Interviewer: The target is an S1 motif domain-containing protein from Thermosediminibacteraceae, possibly just one domain of it: MDELYSGLNRIRGRIIEVTERDVKIEFKGRMGMLRVPLRMLISDRHPSEGDEVELMMSYVTLINDGRS

The starting binder is an antibody Fv: VH: EVQLQQSGAELVKAGASVKLSCPASGLTDSLAGFHWVKQRPEQGLEWIGRIFPDDGDTKFDPKFQGKATITADTSSNTAYLQLSSLTSEDTAVYYCARARNSYEIYWGQGTTLTVSS VL: DIQMTQSSSSFSVSLGDRVTITCKATEDIFNSLAWYQQKPGSAPRLLISGASTLQTGVPSRFSGSGSGKDYTLSITSLQTEDVATYYCQQALRSPRTFGGGTKLEIK

Backbone model:
């Protein structure tokens, strides 16, 4: 049983690109990049370049056996 | 409280280089960027560029590429603006600002640079 | 790059006037706009962020509005201390360009 709930970590990042449909986020410490649709941002305003963001994340799980 | 206390006025000869500093207090755990802005006497505000201190990433207005270099030191929470090949057009007040986002912006007091022939 | 245009470089105004300063972007900036007040010899003072969000300590006679490419700063009942130069700045993306400024002068 994955303990996804108990293993959540706050990962800090900032927006480095804003388009009409999505944003590109670079995570602190060069922990990677993520492009997400604007609808995925929890915000009461439109995002701008340089905006600080955070993500709750746990384990990255390898999908095996092709069943999912 | 966030405070930016810029370095003092500079008088520098044309052709030389200068490095201005912007030590900040506050936002030490933030990914907030440092921005630099130029204002020539009796002129408007010009955005020069910004740095994200944690990875050193910079962007500049094309007008300042080759003229300006921006660096940061995360251990001292300080940004720097270096200007090269100084001319009279570089005589201005230089402001630094720290921005967490488009709503939260803190300004330094400005540093006056005078370029003499 | 996004360019910001303030159509008037100066206004002659009287105390108590309602003053409206305009700012136009070359593309939609999604309300990512700041207004600054600057008096001679001083750093710019942030008045409004996000097109309409009034900063702490800024008098309520200041307001911002607009959307898309077109934005306004309004001052109701102008006071002597409001005589200054006003700049807009887009903050959507780099370069974070400023408008050319609008100077208020008393008649």
């Amino acid at each position: 049983m994955d303990e996804l709930y108990s293993g959540l970590n706050r990962i800090r990042g900032r927006i480095i690109e804003v388009t009409e449909r999505d944003v590109k986020i670079e995570f602190k410490g060069r922990m990677g990049m993520l492009r997400v649709p604007l609808r995925m941002l929890i915000s009461d305003r439109h995002p701008s370049e340089g905006d600080e963001v955070e993500l709750m994340m746990s384990y990255v799980t390898l999908i095996n056996d092709g069943r999912s | 409280e966030v405070q930016l206390q810029q370095s003092g006025a500079e008088l520098v000869k044309a052709g030389a280089s200068v490095k201005l500093s912007c030590p900040a207090s506050g936002l030490t755990d933030s990914l907030a960027g440092f921005h630099w802005v130029k204002q020539r006497p009796e002129q408007g505000l010009e955005w020069i560029g910004r740095i994200f201190p944690d990875d050193g990433d910079t962007k500049f207005d094309p007008k300042f590429q080759g003229k300006a270099t921006i660096t940061a030191d995360t251990s001292s929470n300080t940004a720097y603006l270096q200007l090269s090949s100084l001319t009279s057009e570089d005589t201005a007040v230089y402001y630094c600002a720290r921005a967490r986002n488009s709503y939260e912006i803190y300004w330094g007091q400005g540093t006056t640079l005078t370029v003499s022939s | 790059d996004i360019q910001m245009t303030q159509s008037s470089s100066s206004f002659s105004v009287s105390l108590g006037d309602r003053v409206t300063i305009t700012c136009k972007a070359t593309e939609d900036i999604f309300n990512s706009l700041a207004w600054y007040q600057q008096k001679p010899g001083s750093a710019p003072r942030l008045l409004i962020s996000g097109a309409s969000t009034l900063q702490t300590g800024v008098p309520s006679r200041f307001s911002g509005s607009g959307s898309g490419k077109d934005y306004t700063l309004s001052i109701t009942s102008l006071q002597t201390e409001d005589v200054a130069t006003y700049y807009c700045q887009q903050a959507l993306r780099s370069p974070r360009t400023f408008g050319g400024g609008t100077k208020l002068e008393i008649k």

Where does it sit?

Designer: On strands and loops spanning target Arg12 to Val18, Glu26 to Arg30 and Arg45 to Glu52. Numbering runs sequentially along each chain, antibody included. All structures and binding effects here are computed predictions, not laboratory measurements. Each design is compared with the parent, the best so far.

Interviewer: Heavy-chain Arg50 salt-bridges target Glu49, and light-chain Phe30 rests against target His46. True or false: heavy-chain p.Arg50Asn + light-chain p.Phe30Thr would favor binding.

Designer: False; predicted binding is far worse. No reliable pose emerges, and either loss could be responsible.

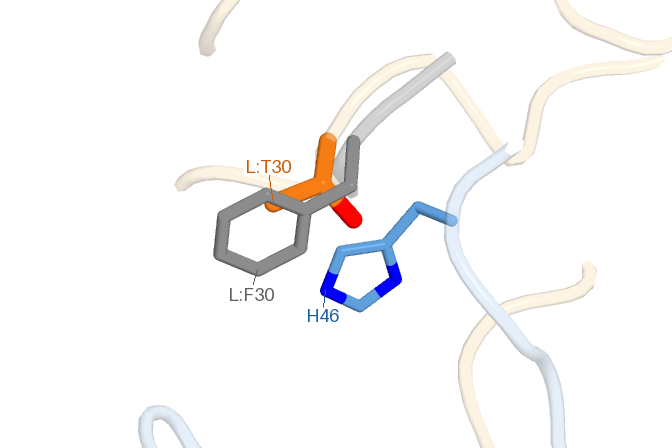
Light-chain p.Phe30Thr is overlaid on the parent's pose near target His46, with the old side chain gray, the new orange and the target blue. Throughout, dashed lines are the polar contacts of just the one model drawn; the text counts only contacts that most of the models share.

Interviewer: Heavy-chain Arg100 pairs with target Glu52, and the heavy-chain Ser102 backbone hydrogen-bonds to target Asp51. Might p.Arg100Lys + p.Ser102Tyr bind more poorly?

Designer: Yes, much poorer binding is expected. The placement is too uncertain to show why.

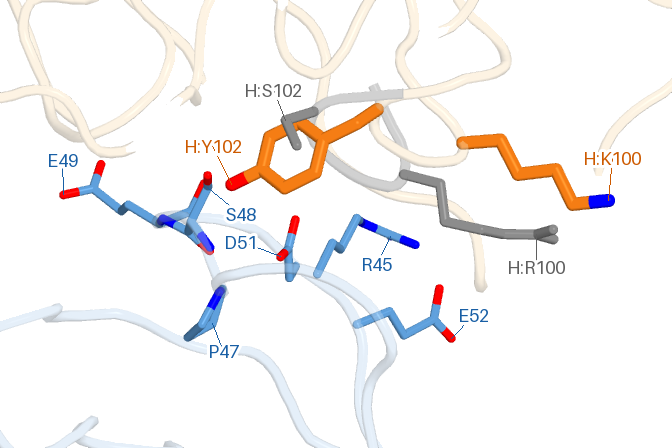
Heavy-chain p.Arg100Lys + p.Ser102Tyr, overlaid near target Asp51 and Glu52.

Interviewer: Would light-chain p.Phe30Asp alone, replacing the ring against target His46, bind better or worse?

Designer: Far worse, the prediction says, with no dependable pose. A small, charged side chain probably cannot replace aromatic packing on histidine.

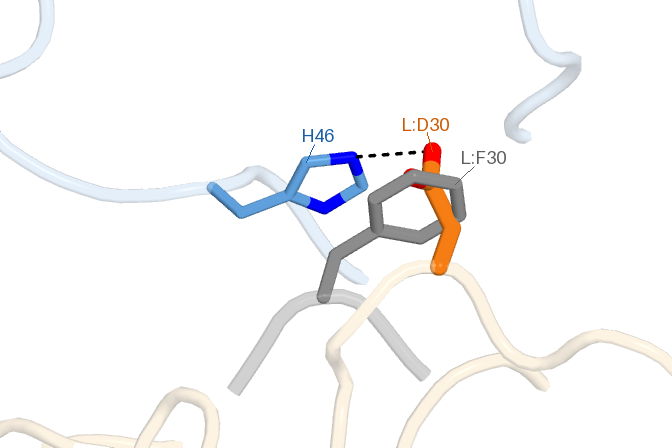
Light-chain p.Phe30Asp beside target His46.

Interviewer: Heavy-chain Leu31 lies against target Arg12, Gly13, Arg14, Lys28 and Glu52, and heavy-chain Tyr103 against target Arg45. How would p.Leu31Trp + p.Tyr103Arg fare?

Designer: It is predicted to bind better and becomes the parent. The tryptophan keeps most of that packing and adds a backbone hydrogen bond to target Arg14, while the arginine leans on target Arg45 despite their like charges. A broader ring may cover its patch better, but neither substitution is isolated.

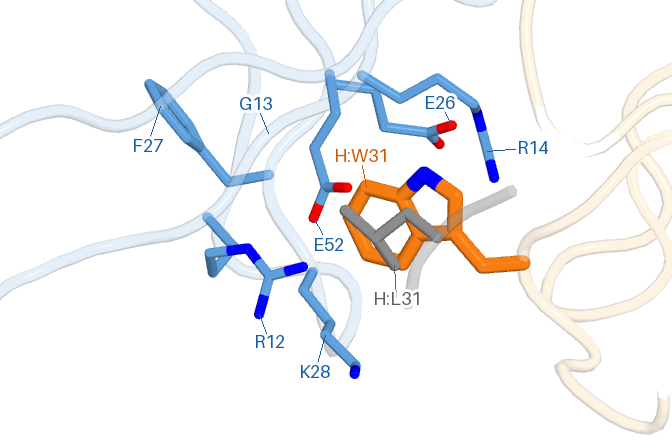
Heavy-chain p.Leu31Trp among target Arg12, Gly13, Arg14 and Lys28.

Interviewer: Is binding preserved, improved or reduced when heavy-chain p.Arg103Ser replaces that arginine against target Arg45?

Designer: Greatly reduced, as modelled. Serine makes no lasting contact, and heavy-chain Ser102 loses its bonds to target Asp51. Reach, which tyrosine and arginine share, seems more important here than avoiding like charge.

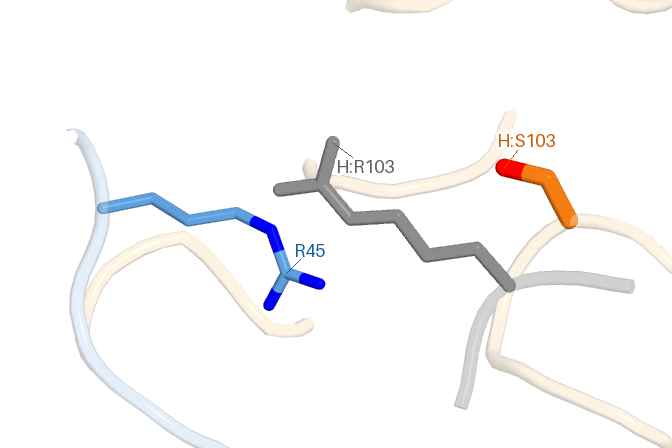
Heavy-chain p.Arg103Ser with target Arg45.

Interviewer: Heavy-chain Asp55 salt-bridges target Arg14, close to target Glu26. True or false: p.Asp55Glu would favor binding.

Designer: True in the prediction, and it carries forward. Glutamate now pairs with target Arg30 and packs against it and Glu26, while heavy-chain Arg50 gains a bond to the target Ile16 backbone. The extra methylene probably allows a better fit, though the like charge remains nearby.

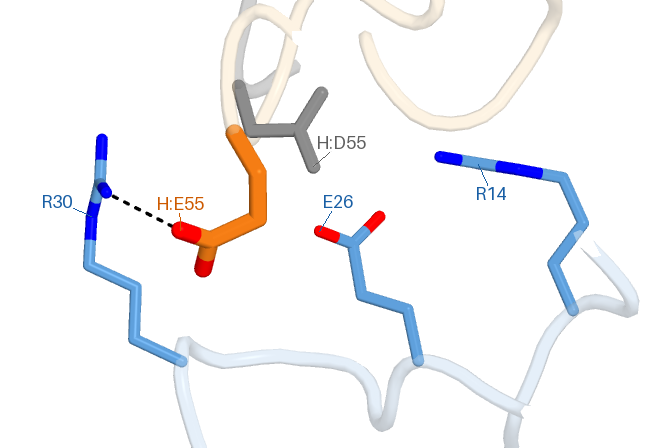
Heavy-chain p.Asp55Glu with target Arg14, Glu26 and Arg30.

Interviewer: Heavy-chain p.Glu55Asp + p.Ser102Lys changes the partners of target Arg30 and Asp51, respectively. Might it bind more poorly?

Designer: Yes, far weaker binding is expected, without a trustworthy pose. Undoing the previous gain probably contributes, so lysine's share is unclear.

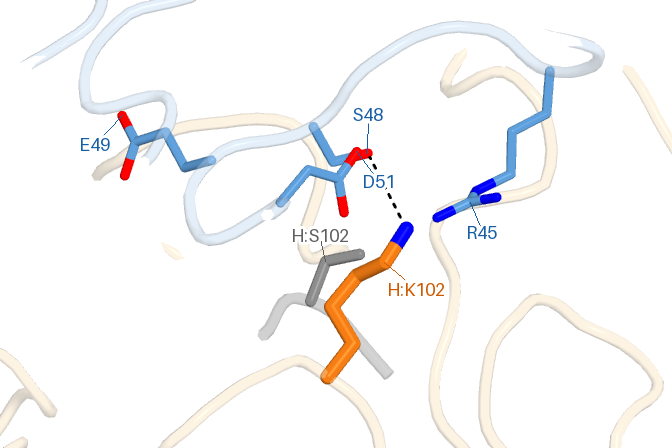
Heavy-chain p.Ser102Lys with target Arg45, Glu49 and Asp51.

Interviewer: Light-chain Phe30 touches target His46, and light-chain Leu92 bonds backbone to backbone with target Glu49. Would p.Phe30Val + p.Leu92Val bind better or worse?

Designer: Much worse, as computed, and the pose is unresolved. Losing the ring is a plausible cause, though either valine could hurt.

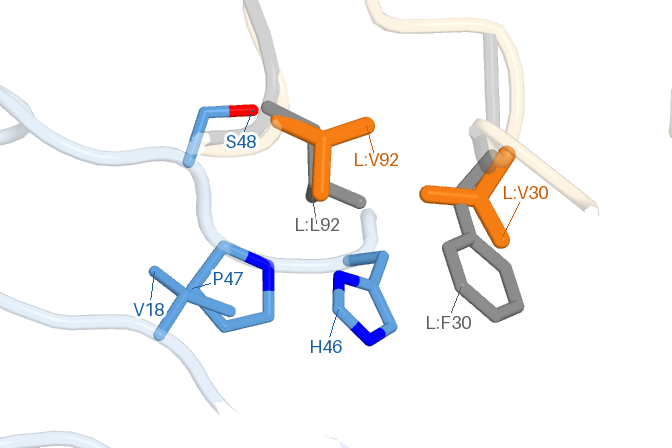
Light-chain p.Phe30Val + p.Leu92Val, overlaid near target Val18, His46 and Ser48.

Interviewer: How would the current parent fare with heavy-chain p.Arg50Asn + light-chain p.Phe30Thr, replacing the partners of target Ile16, Glu49 and His46?

Designer: Again it is predicted to fare far worse, with no convincing placement. The intervening gains apparently cannot compensate.

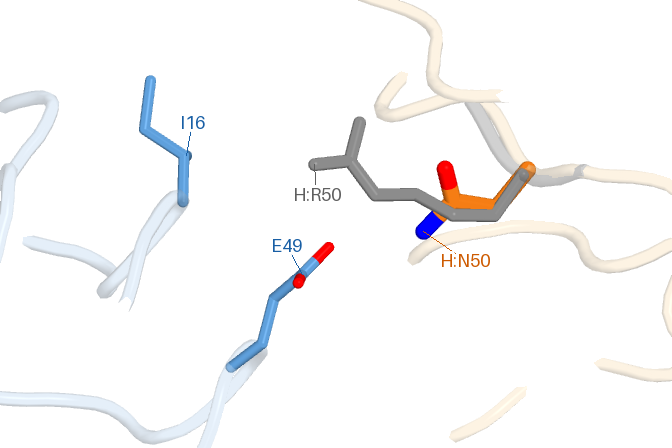
Heavy-chain p.Arg50Asn, overlaid near target Ile16 and Glu49.

Interviewer: Is binding preserved, improved or reduced following light-chain p.Leu92Tyr, at the backbone link to target Glu49?

Designer: Predicted binding is reduced. Tyrosine keeps that link and adds packing against target Val18, His46 and Ser48, so the contacts don't explain the decline.

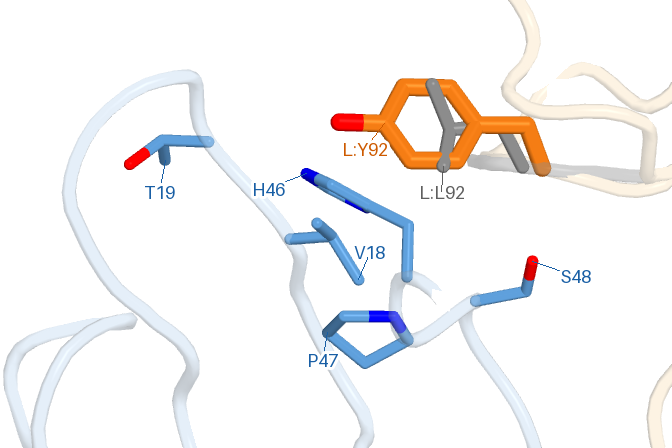
Light-chain p.Leu92Tyr with target Val18, His46 and Ser48.

Interviewer: Light-chain Ala91 only grazes target Ser48 and Glu49. True or false: p.Ala91Tyr would favor binding.

Designer: False; modelled binding falls sharply. Tyrosine presses against target Ser48, but heavy-chain Phe52 leaves target Gly50 and heavy-chain Ser102 loses its backbone bond to target Asp51. The added bulk may displace the heavy-chain loops.

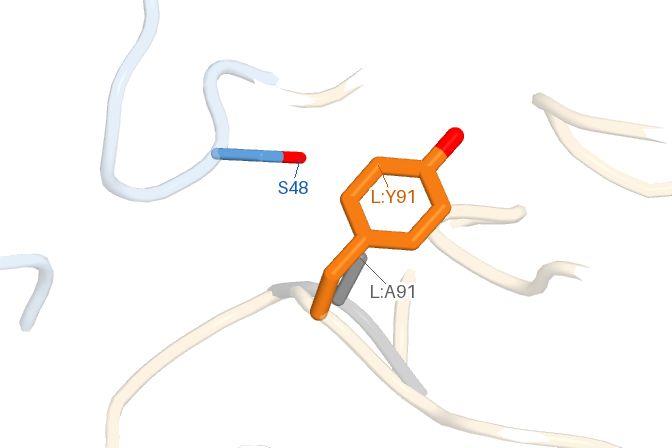
Light-chain p.Ala91Tyr beside target Ser48.

Interviewer: Heavy-chain Trp31 covers the patch around target Gly13 and now hydrogen-bonds to target Glu52. Heavy-chain Asp54 pairs with target Arg14 near Glu26. Might p.Trp31Leu + p.Asp54Glu bind more poorly?

Designer: No; predicted binding is similar, and the parent stays. Leucine retains the central packing, while glutamate bonds to the backbone of target Gly29 and Arg30. Both substitutions may be neutral, or their effects may cancel.

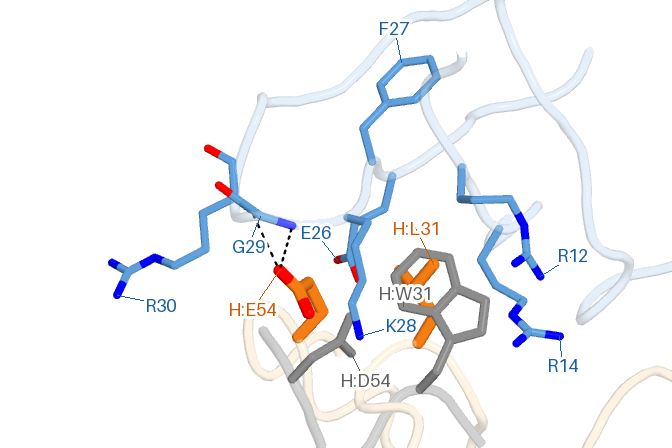
Heavy-chain p.Trp31Leu + p.Asp54Glu with target Arg14, Lys28, Gly29 and Arg30.

Interviewer: Heavy-chain Arg50 holds target Ile16 and Glu49, and heavy-chain Phe52 lies on target Arg14, Ile16 and Gly50. Would p.Arg50Leu + p.Phe52Gly bind better or worse?

Designer: Far worse is the expectation. Leucine merely brushes target Glu49, and glycine holds nothing steadily. Together they probably strip the middle of the interface.

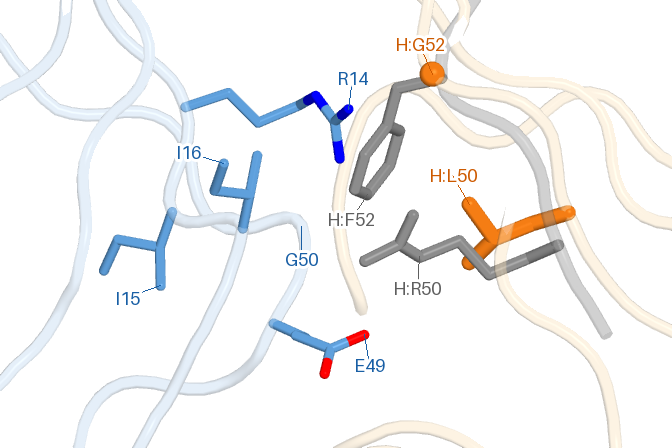
Heavy-chain p.Arg50Leu + p.Phe52Gly with target Arg14, Ile16, Glu49 and Gly50.

Interviewer: Heavy-chain Asp29 salt-bridges target Lys28. How would heavy-chain p.Asp29Leu + p.Arg50Ile fare, also changing that partner of target Ile16 and Glu49?

Designer: Much worse, by prediction. Neither new residue keeps a stable contact. Heavy-chain Lys59 and light-chain Arg96 pick up salt bridges to target Glu49, apparently without making up the loss.

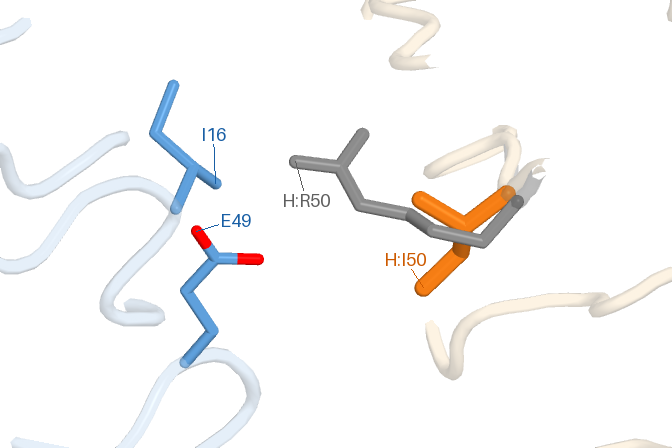
Heavy-chain p.Arg50Ile with target Ile16 and Glu49.

Interviewer: Heavy-chain p.Phe52Ile + light-chain p.Phe30Leu replaces one ring on target Arg14, Ile16 and Gly50, and another on target His46. Is binding preserved, improved or reduced?

Designer: Computed binding is severely reduced, with no credible pose. Hydrophobicity alone seems insufficient at one or both positions.

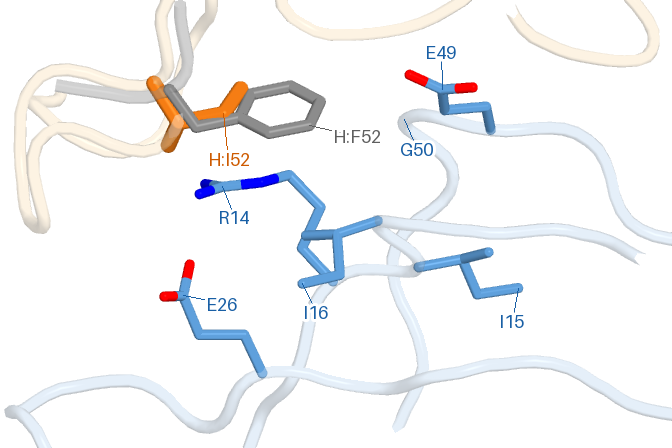
Heavy-chain p.Phe52Ile, overlaid near target Arg14, Ile16 and Gly50.

Interviewer: Heavy-chain Asp54 still pairs with target Arg14 near Glu26, while heavy-chain Arg100 now just skims target Gly50. True or false: p.Asp54Leu + p.Arg100Leu would favor binding.

Designer: True; predicted binding improves, making this the parent. Heavy-chain Leu54 nestles against target Glu26 and Lys28, its backbone bonding to target Arg30. The heavy-chain Leu100 backbone bonds to target Arg14. Trading acid-to-acid repulsion for packing may help, but the credit cannot be divided.

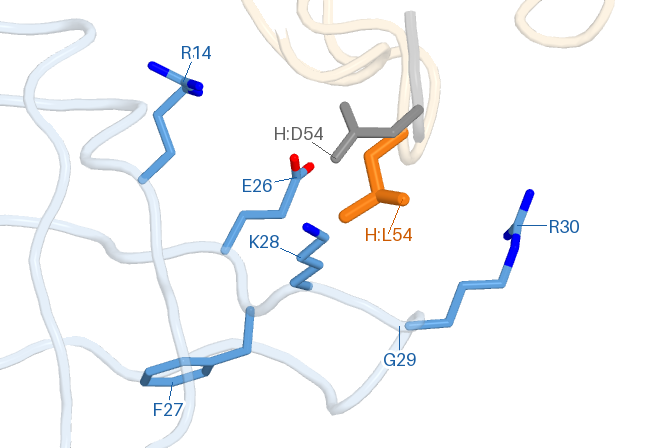
Heavy-chain p.Asp54Leu with target Arg14, Glu26, Lys28 and Arg30.

Interviewer: Heavy-chain p.Arg50Tyr + p.Leu54Met alters the arginine holding target Ile16 and Glu49, and the leucine against target Glu26 and Lys28. Might it bind more poorly?

Designer: Yes, poorer binding is expected. Tyrosine hydrogen-bonds to target Glu49, methionine lies on target Lys28 and Gly29, and heavy-chain Phe52 loses much of its packing. A neutral hydrogen bond may not replace the salt bridge, though methionine could also contribute.

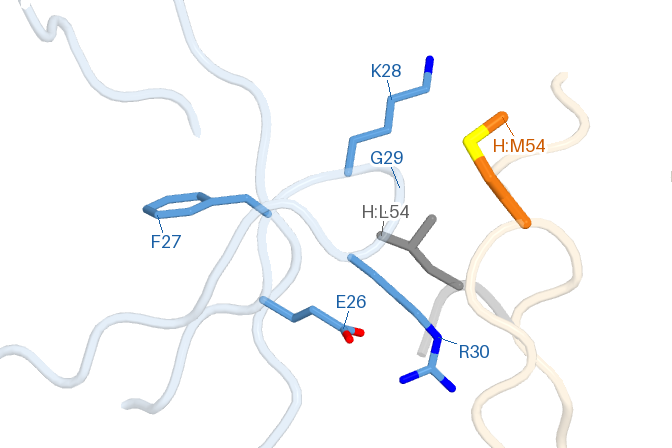
Heavy-chain p.Leu54Met with target Glu26, Lys28 and Gly29.

Interviewer: Heavy-chain Ser102 bonds to target Asp51 through both backbone and side chain. Would p.Ser102Gly bind better or worse?

Designer: Worse, as modelled. Both bonds vanish, as do heavy-chain Arg103's packing on target Arg45 and the heavy-chain bonds to target Arg30. Glycine lacks the hydroxyl and may loosen the loop.

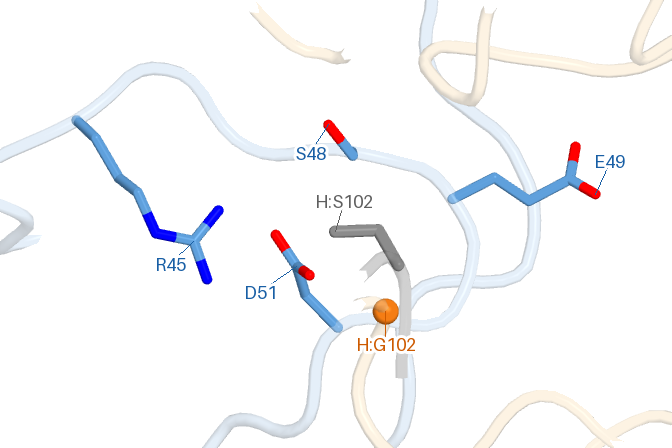
Heavy-chain p.Ser102Gly with target Arg45 and Asp51.

Interviewer: Which design is best overall?

Designer: The one carrying heavy-chain p.Leu31Trp + p.Asp54Leu + p.Asp55Glu + p.Arg100Leu + p.Tyr103Arg. Its interface is confidently modelled, and it is predicted to bind far better than the start: VH: EVQLQQSGAELVKAGASVKLSCPASGLTDSWAGFHWVKQRPEQGLEWIGRIFPLEGDTKFDPKFQGKATITADTSSNTAYLQLSSLTSEDTAVYYCARALNSREIYWGQGTTLTVSS VL: DIQMTQSSSSFSVSLGDRVTITCKATEDIFNSLAWYQQKPGSAPRLLISGASTLQTGVPSRFSGSGSGKDYTLSITSLQTEDVATYYCQQALRSPRTFGGGTKLEIK

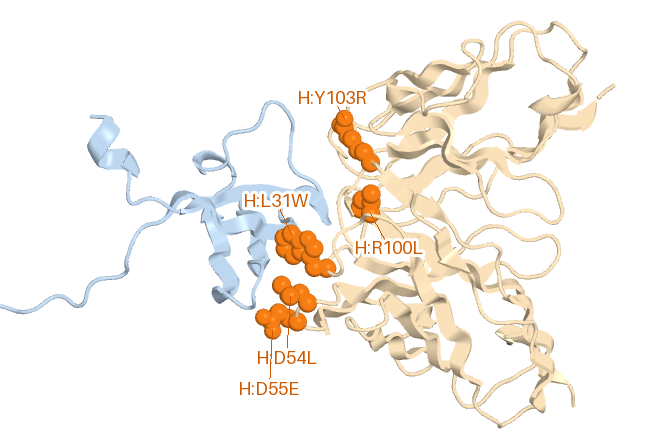
The final complex, with the target pale blue, the binder pale orange and side chains differing from the start as orange spheres.

Interviewer: What does this target want from a binder?

Designer: The predictions favor heavy-chain Arg50 facing target Glu49 and the Ile16 backbone, with aromatic rings at heavy-chain 52 over target Arg14 and Ile16 and at light-chain 30 against target His46. Of these, only the light-chain ring is supported by a lone substitution.

Elsewhere on the heavy chain, they favor glutamate at 55 to reach target Arg30, serine at 102 for target Asp51, and a long side chain at 103 against target Arg45. Paired substitutions suggest a sizeable hydrophobic residue at heavy-chain 31 and leucines at 54 and 100.

They disfavor tyrosine at light-chain 91 or 92, and every design that removes the heavy-chain Arg50 charge or either phenylalanine ring. Extra bulk is best avoided where it disturbs the bonds around target Glu49 and Asp51.